User: The target is a DUF2155 domain-containing protein from Paracoccaceae. What site does this 69-residue minibinder occupy on it?

Target: MSVRSLAARAAACALAGALWFVPIDSQAQGTVVVVRNDRGGLLAERMREVARLRAQDARVEIRGRVCLSSCTMFLGVENVCVEPDVTFGFHGPTSYGRPLAPERFEAWSRIMAAHYPDERLRDWFLETGRHRIRGYYRVSGEQLIRMGMPRC

Starting binder: MEETRRALRRVIEALRRNPDASGSLAVELAVGLNRLYSSPDSTDEDRRFAREKFEVALEALLRRGDARA

This is the structural model for those sequences.
Amino acid sequence: MSVRSLAARAAACALAGALWFVPIDSQAQGTVVVVRNDRGGLLAERMREVARLRAQDARVEIRGRVCLSSCTMFLGVENVCVEPDVTFGFHGPTSYGRPLAPERFEAWSRIMAAHYPDERLRDWFLETGRHRIRGYYRVSGEQLIRMGMPRC
Amino acid sequence: MEETRRALRRVIEALRRNPDASGSLAVELAVGLNRLYSSPDSTDEDRRFAREKFEVALEALLRRGDARA
Repeated sequence: MSVRSLAARAAACALAGALWFVPIDSQAQGTVVVVRNDRGGLLAERMREVARLRAQDARVEIRGRVCLSSCTMFLGVENVCVEPDVTFGFHGPTSYGRPLAPERFEAWSRIMAAHYPDERLRDWFLETGRHRIRGYYRVSGEQLIRMGMPRC
Repeated sequence: MEETRRALRRVIEALRRNPDASGSLAVELAVGLNRLYSSPDSTDEDRRFAREKFEVALEALLRRGDARA
């Protein structure tokens, strides 16, 4: 015959009152993600990660010492902030350190740039930033803030 | 931006008909969806459309190999 097992759940509902204090302290009720010292990685995986954060309306806080390579794509999350002392490192896409064929280099460069909210940053990346594939062009969080990025 | 959504739907349909076609269609889709998501002129419907279609662009891009940065 059927089962009856709902008696033990009542205690968990008593803590719902505490949740009513959280929205103001936790910056609205959304997800907050701290990106700290991210050094990049696979572009498709980063693109998926950014898409997930966008879908959650997450707040992304870019903090720490560095945000390198595909980390810079987090700038494309609507609710993003940066710390002024973070070093943002821009360079072009590669195949594990080796040059991509021209068609793929163009494609992935355009994908990266499309994540940058400022038109000047996008244009600079496509004209200049992507062409360093070893090492980085460094831009500070302070410089990005002067260009319009929210300060954390 | 109904006109933009219509154009992007046509790209999605072209990719669906020939998944191994031009990689430039996959790139145009990804770039267009990002622009639609980020534009201050976009409505909630535009942003929802972009969020829902990102996976189509990603799958098409991955057929041509991933990259690193």

Advisor: The site combines two helical stretches of the target, around L43 to A55 and E103 to H115, with loops carrying G41, S70 and T94. Nonpolar target residues such as M47, W108 and I111 lie alongside several arginines. The binder sets helices 2 and 3 against the helical part and extends its tail, G65 to A69, toward the loops. All structures and mutation effects here come from computed predictions of the interface, not from measurement.

User: With the starting design as the incumbent, what does L62I+R68G do?

Advisor: The predicted effect is neutral, so the incumbent stays. On helix 3, I62 rests against target A44 as leucine does. In the tail, G68 gives up arginine's contacts with target G41 and Y96 but keeps the backbone hydrogen bond to target T94 and adds another, while binder A69 loses one to target S70. These changes may roughly cancel.

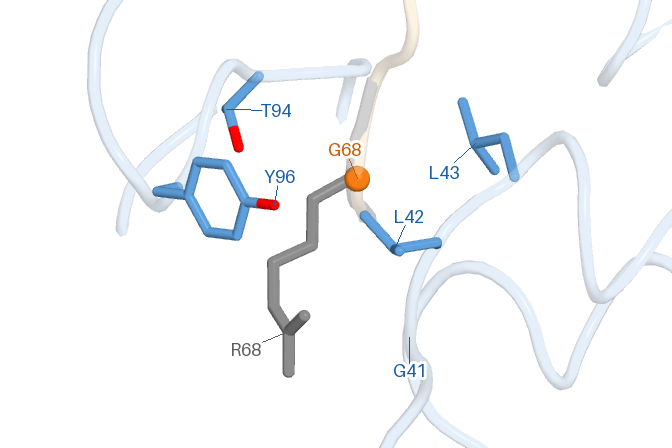
R68G beside target G41, T94 and Y96, with the old side chain gray, the new residue orange and target residues blue. Here and below, any dashes link polar atoms that lie close in one sampled model; the description keeps to bonds found in a majority of the models.

User: What about L58Q+A69P?

Advisor: The predicted effect is strongly negative. In the incumbent, L58 on helix 3 covers target A44, M47 and R48, and the terminal A69 forms backbone hydrogen bonds with target G41 and S70. The variant has no reliable placement, so its contacts are unknown. Proline lacks a backbone NH and glutamine makes a nonpolar contact polar, so either could be responsible.

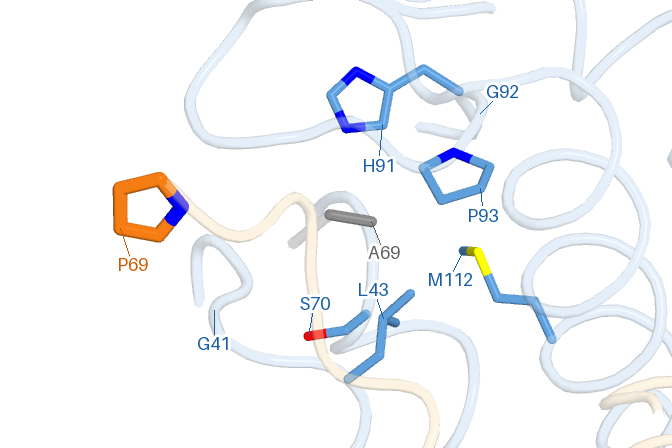
A69P near target G41, L43, S70 and M112, with the variant overlaid on the incumbent's pose.

User: How does Y37R+E55K fare?

Advisor: This pair also has a large negative predicted effect, and its position on the target is uncertain. Y37 on helix 2 normally lies against target R54, and E55 on helix 3 forms a salt bridge with target R48. Both mutations would put positive charge beside an arginine, making repulsion a plausible cause.

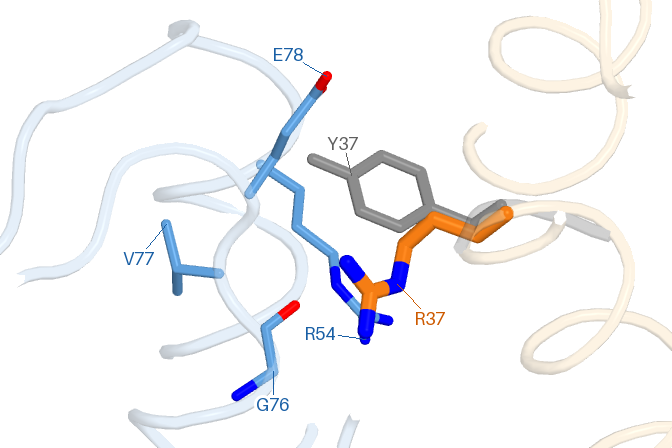
Y37R near target R54 and E78, with the variant superimposed on the incumbent's pose.

User: And R51Y+L61F, both on helix 3?

Advisor: Strongly negative in the prediction, with no dependable arrangement of the complex. In the incumbent, R51 touches target A55, and L61 nestles among target M47, W108 and I111. A rigid phenylalanine ring may fit that patch poorly, but this round cannot separate it from the tyrosine.

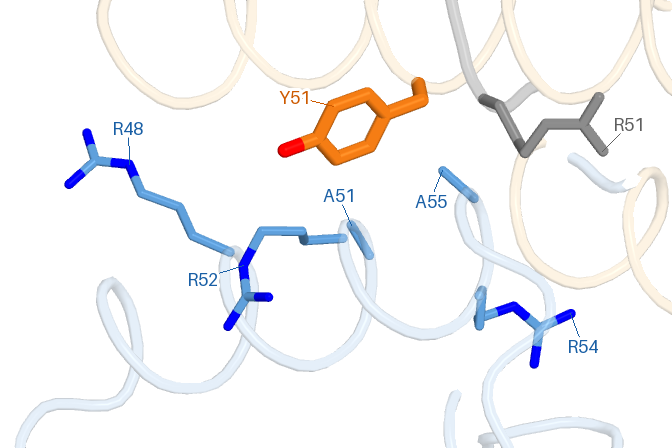
R51Y with target R48, A51, R52, R54 and A55.

User: What happens with R51Y+F54P?

Advisor: The predicted effect is again strongly negative, and the binder cannot be placed with confidence. The original F54 lies against target A51 and R54, near the contact between binder R51 and target A55. Proline removes the aromatic surface and probably distorts helix 3, although R51Y, shared with the previous round, remains a suspect.

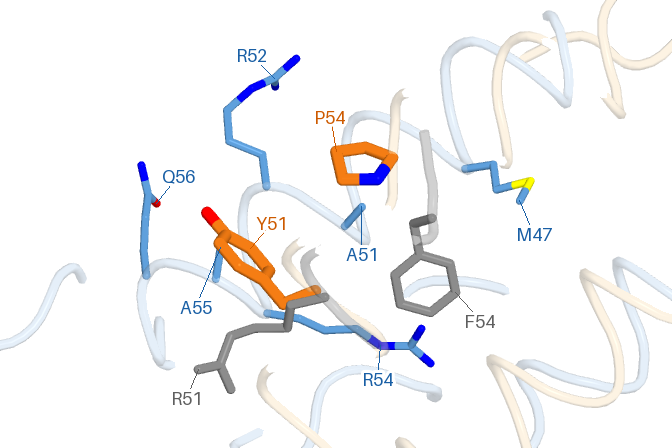
R51Y+F54P near target A51, R54 and A55, with the variant laid over the incumbent's pose.

User: What does D66L+A67M do in the tail?

Advisor: It comes out neutral in the prediction and is not kept. D66 hydrogen-bonds to the backbone of target A44, and A67 pairs its backbone with target L43. In the variant the binder shifts: the L66 backbone bonds to target W108, and M67 lies against target A44, M47 and W108. Helix 3 loses some packing, while binder R47 gains a salt bridge with target E78. One set of contacts appears to stand in for another.

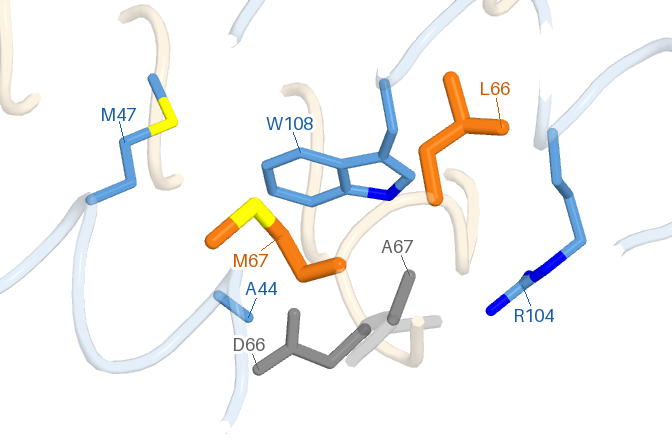
D66L+A67M with target A44, M47, R104 and W108, with the old binder overlaid on the new pose.

User: How about V27T+R68Y?

Advisor: The predicted effect is strongly positive, and this design becomes the incumbent. On helix 2, T27 keeps valine's contact with target A107 but not with R110. Y68 retains arginine's contacts with target G41, Y96 and T94, adding packing against target L42 and a further backbone hydrogen bond to T94. Its flat ring may seat the tail better against these loops, though the gain belongs to the pair.

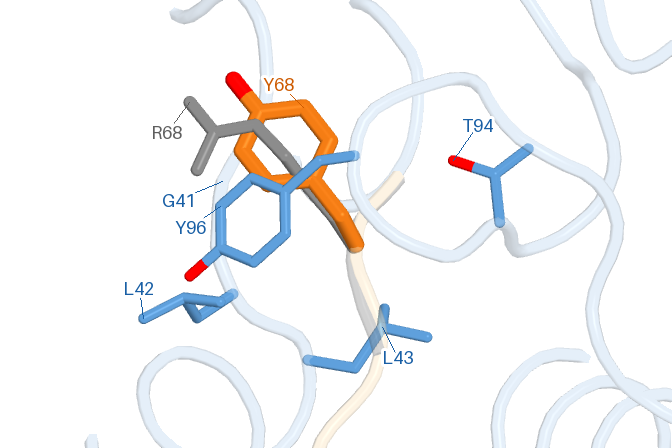
R68Y among target G41, L42, T94 and Y96.

User: On that background, what does V31Y+A67F do?

Advisor: It has a large negative predicted effect. On helix 2, V31 contacts target R110 and I111, whereas Y31 contacts target R110 and A114. F67 only grazes target L42, losing alanine's backbone bond to target L43 and its packing against target L100 and W108. The ring may be harder to accommodate than the flexible methionine seen earlier, but Y31 could contribute too.

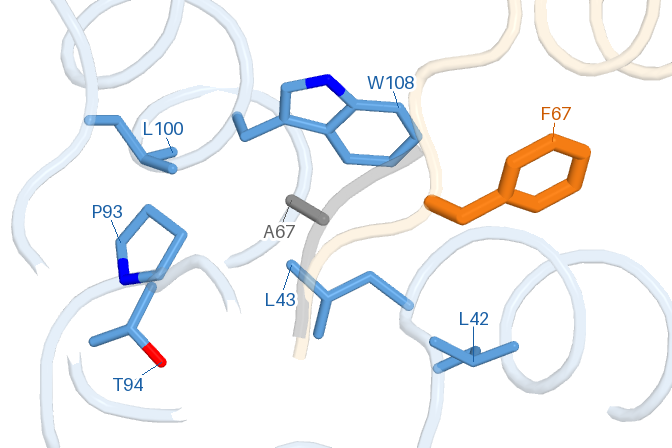
A67F with target L42, L43, L100 and W108.

User: And A57L by itself?

Advisor: Its predicted effect is strongly negative. Alanine and leucine at this helix 3 position both just brush target M47, so the local contacts do not explain it. Elsewhere, binder T27 loses target A107 and binder Y37 loses target E78, suggesting that the extra bulk may displace helix 2.

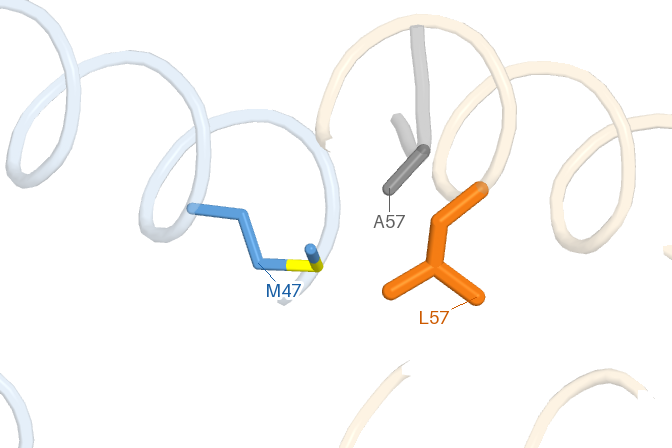
A57L beside target M47.

User: What comes of R51F+D66V?

Advisor: A strongly negative predicted effect, with no trustworthy placement. In this incumbent, R51 leans on target R54, while D66 touches target L42 and hydrogen-bonds to the backbone of target A44. Valine's side chain cannot make that bond, but neither can leucine's, which is tolerated alongside A67M. Valine's branching near the backbone, or another aromatic residue at binder position 51, may be the trouble.

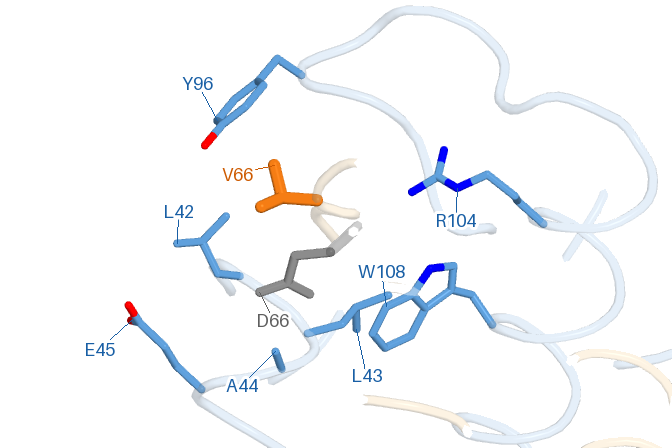
D66V near target L42, A44, E45 and R104.

User: What does F54D do?

Advisor: The predicted effect is negative. Phenylalanine spans target A51 and R54, while aspartate retains only the A51 contact and forms no salt bridge with the arginine. Binder Y37 also loses its hydrogen bond to the backbone of target E78. A broad nonpolar surface seems to suit this spot better than a short, charged side chain.

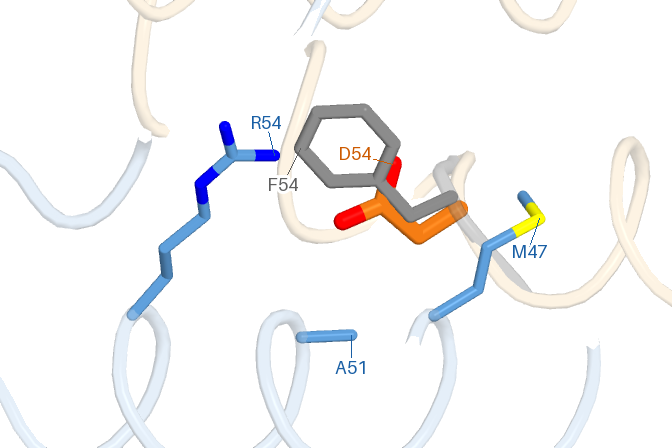
F54D facing target M47, A51 and R54.

User: How does N34S+L61M compare?

Advisor: This round is negative in the prediction. On helix 2, S34 still touches target A114 but lacks asparagine's hydrogen bond to target R54. M61 keeps target W108 and I111 but loses leucine's contact with target M47. Either loss could matter.

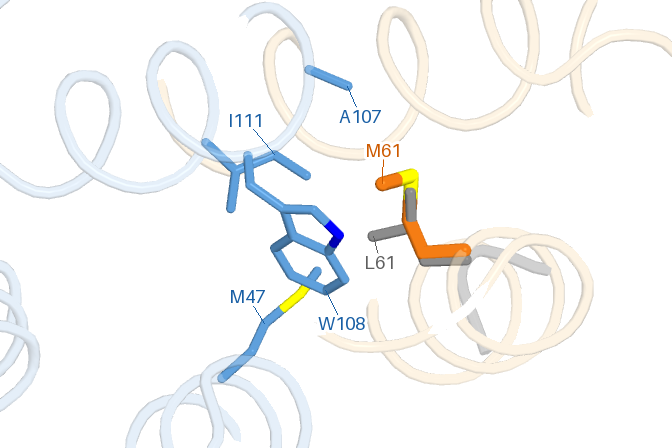
L61M with target M47, W108 and I111.

User: And N34T alone?

Advisor: Here the predicted effect is positive, and N34T joins the incumbent. Threonine also gives up the bond to target R54, but packs against target H115 as well as A114, plausibly helped by the methyl group that serine lacks. Nearby, binder Y37 moves its hydrogen bond from the backbone of target E78 to that of target R54, and binder F54 trades target R54 for M47. Asparagine's bond thus looks dispensable, and the previous round more likely reflects poorer packing by serine or methionine.

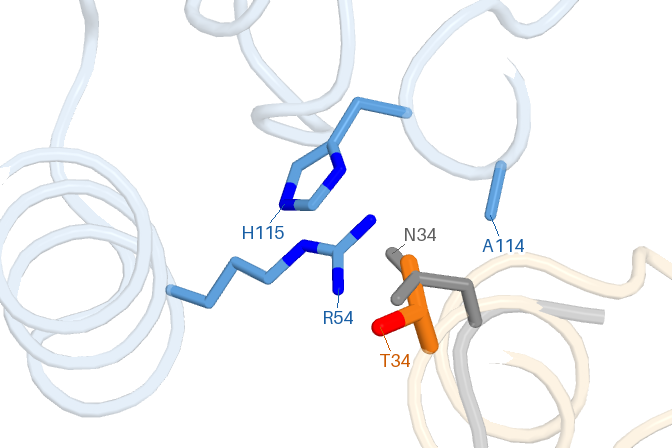
N34T beside target R54, A114 and H115.

User: What about A69L?

Advisor: The prediction shows a large negative effect. Alanine tucks against target L43 and M112, its backbone bonded to target G41 and S70. Leucine instead contacts target G41, L42 and Y96 and bonds to target T94, where binder Y68 otherwise sits. It seems too large for alanine's niche, pushing the tail out of register.

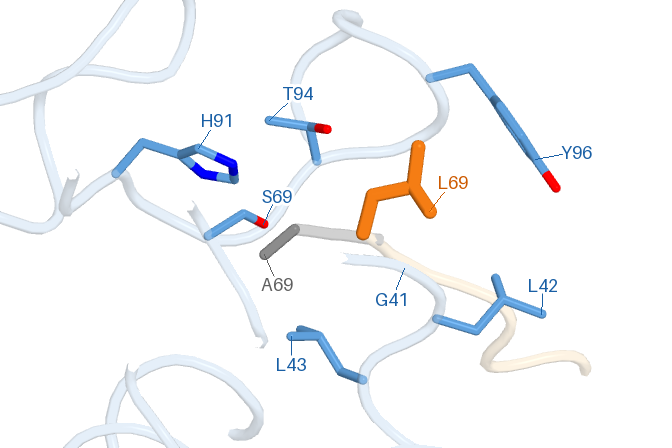
A69L with target G41, L42, L43, T94 and Y96.

User: What is the effect of L58V+D66N?

Advisor: The predicted effect is positive, so both mutations enter the incumbent. V58 keeps leucine's contacts with target M47 and R48 but no longer reaches target A44. N66 preserves aspartate's contacts and adds a hydrogen bond to target E45. Replacing a negative charge with a neutral amide beside that glutamate plausibly helps, although neither mutation is tested alone.

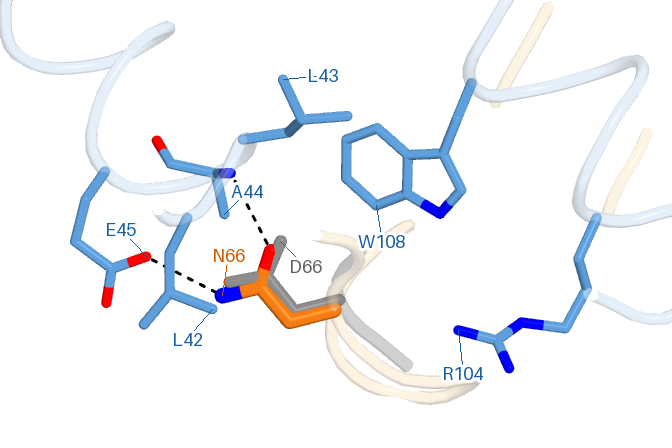
D66N near target L42, A44, E45 and R104.

User: And R64Q?

Advisor: The predicted effect is neutral, leaving the incumbent in place. At the end of helix 3, R64 bonds through its backbone to target R104, which Q64 scarcely touches. Binder G65 and N66 also lose their bonds to that arginine, while binder S38 gains one to target E78. Either the gain compensates or those bonds matter little.

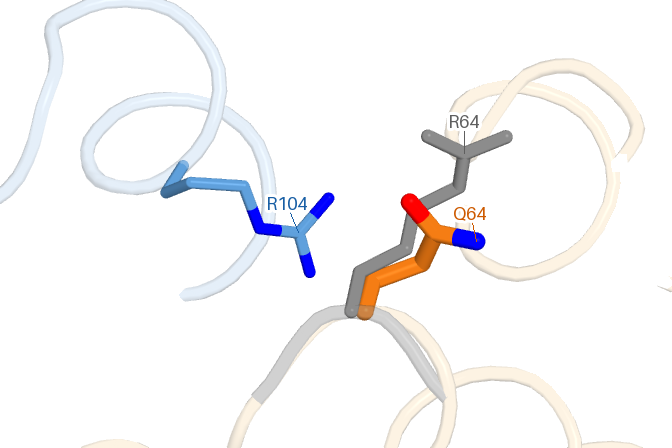
R64Q beside target R104.

User: Which design is best overall?

Advisor: The one carrying V27T+N34T+L58V+D66N+R68Y. Relative to the start, the predicted effect is strongly positive, and the interface is modelled with confidence.

Final binder: MEETRRALRRVIEALRRNPDASGSLATELAVGLTRLYSSPDSTDEDRRFAREKFEVAVEALLRRGNAYA

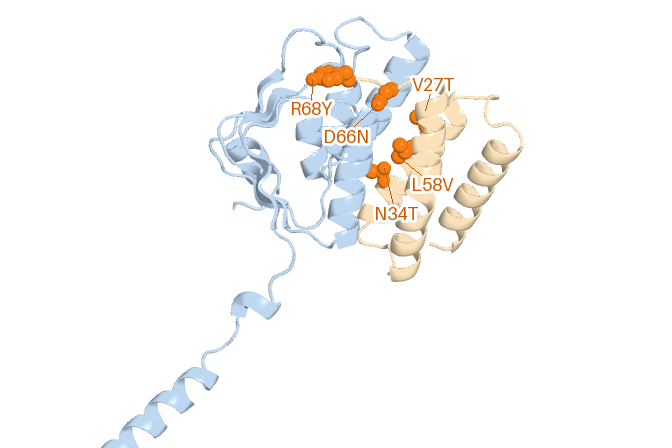
The whole final complex, with the target pale blue, the binder pale orange and side chains that differ from the start as orange spheres.

User: What does this target want from a binder?

Advisor: The predictions favor a tail whose backbone pairs with the target: binder A67 with target L43, binder Y68 with target T94, and binder A69 with target G41 and S70. A small side chain suits position 69. Tyrosine at 68 and a neutral amide at 66 look favorable, though each arrives with a partner mutation, T27 and V58 respectively.

On helix 3, the favored design sets nonpolar F54, V58 and L61 around target M47, with acidic E55 and E59 meeting target R48. On helix 2, it places threonine at 34 against target A114 and H115, and Y37 against target R54.

Single mutations argue against leucine's bulk at binder positions 57 and 69, and against aspartate at 54. Paired mutations warn, less decisively, against proline at 54 or 69, aromatic rings at 31, 51, 61 or 67, and positive charge at 37 or 55, where the binder faces the target's arginines.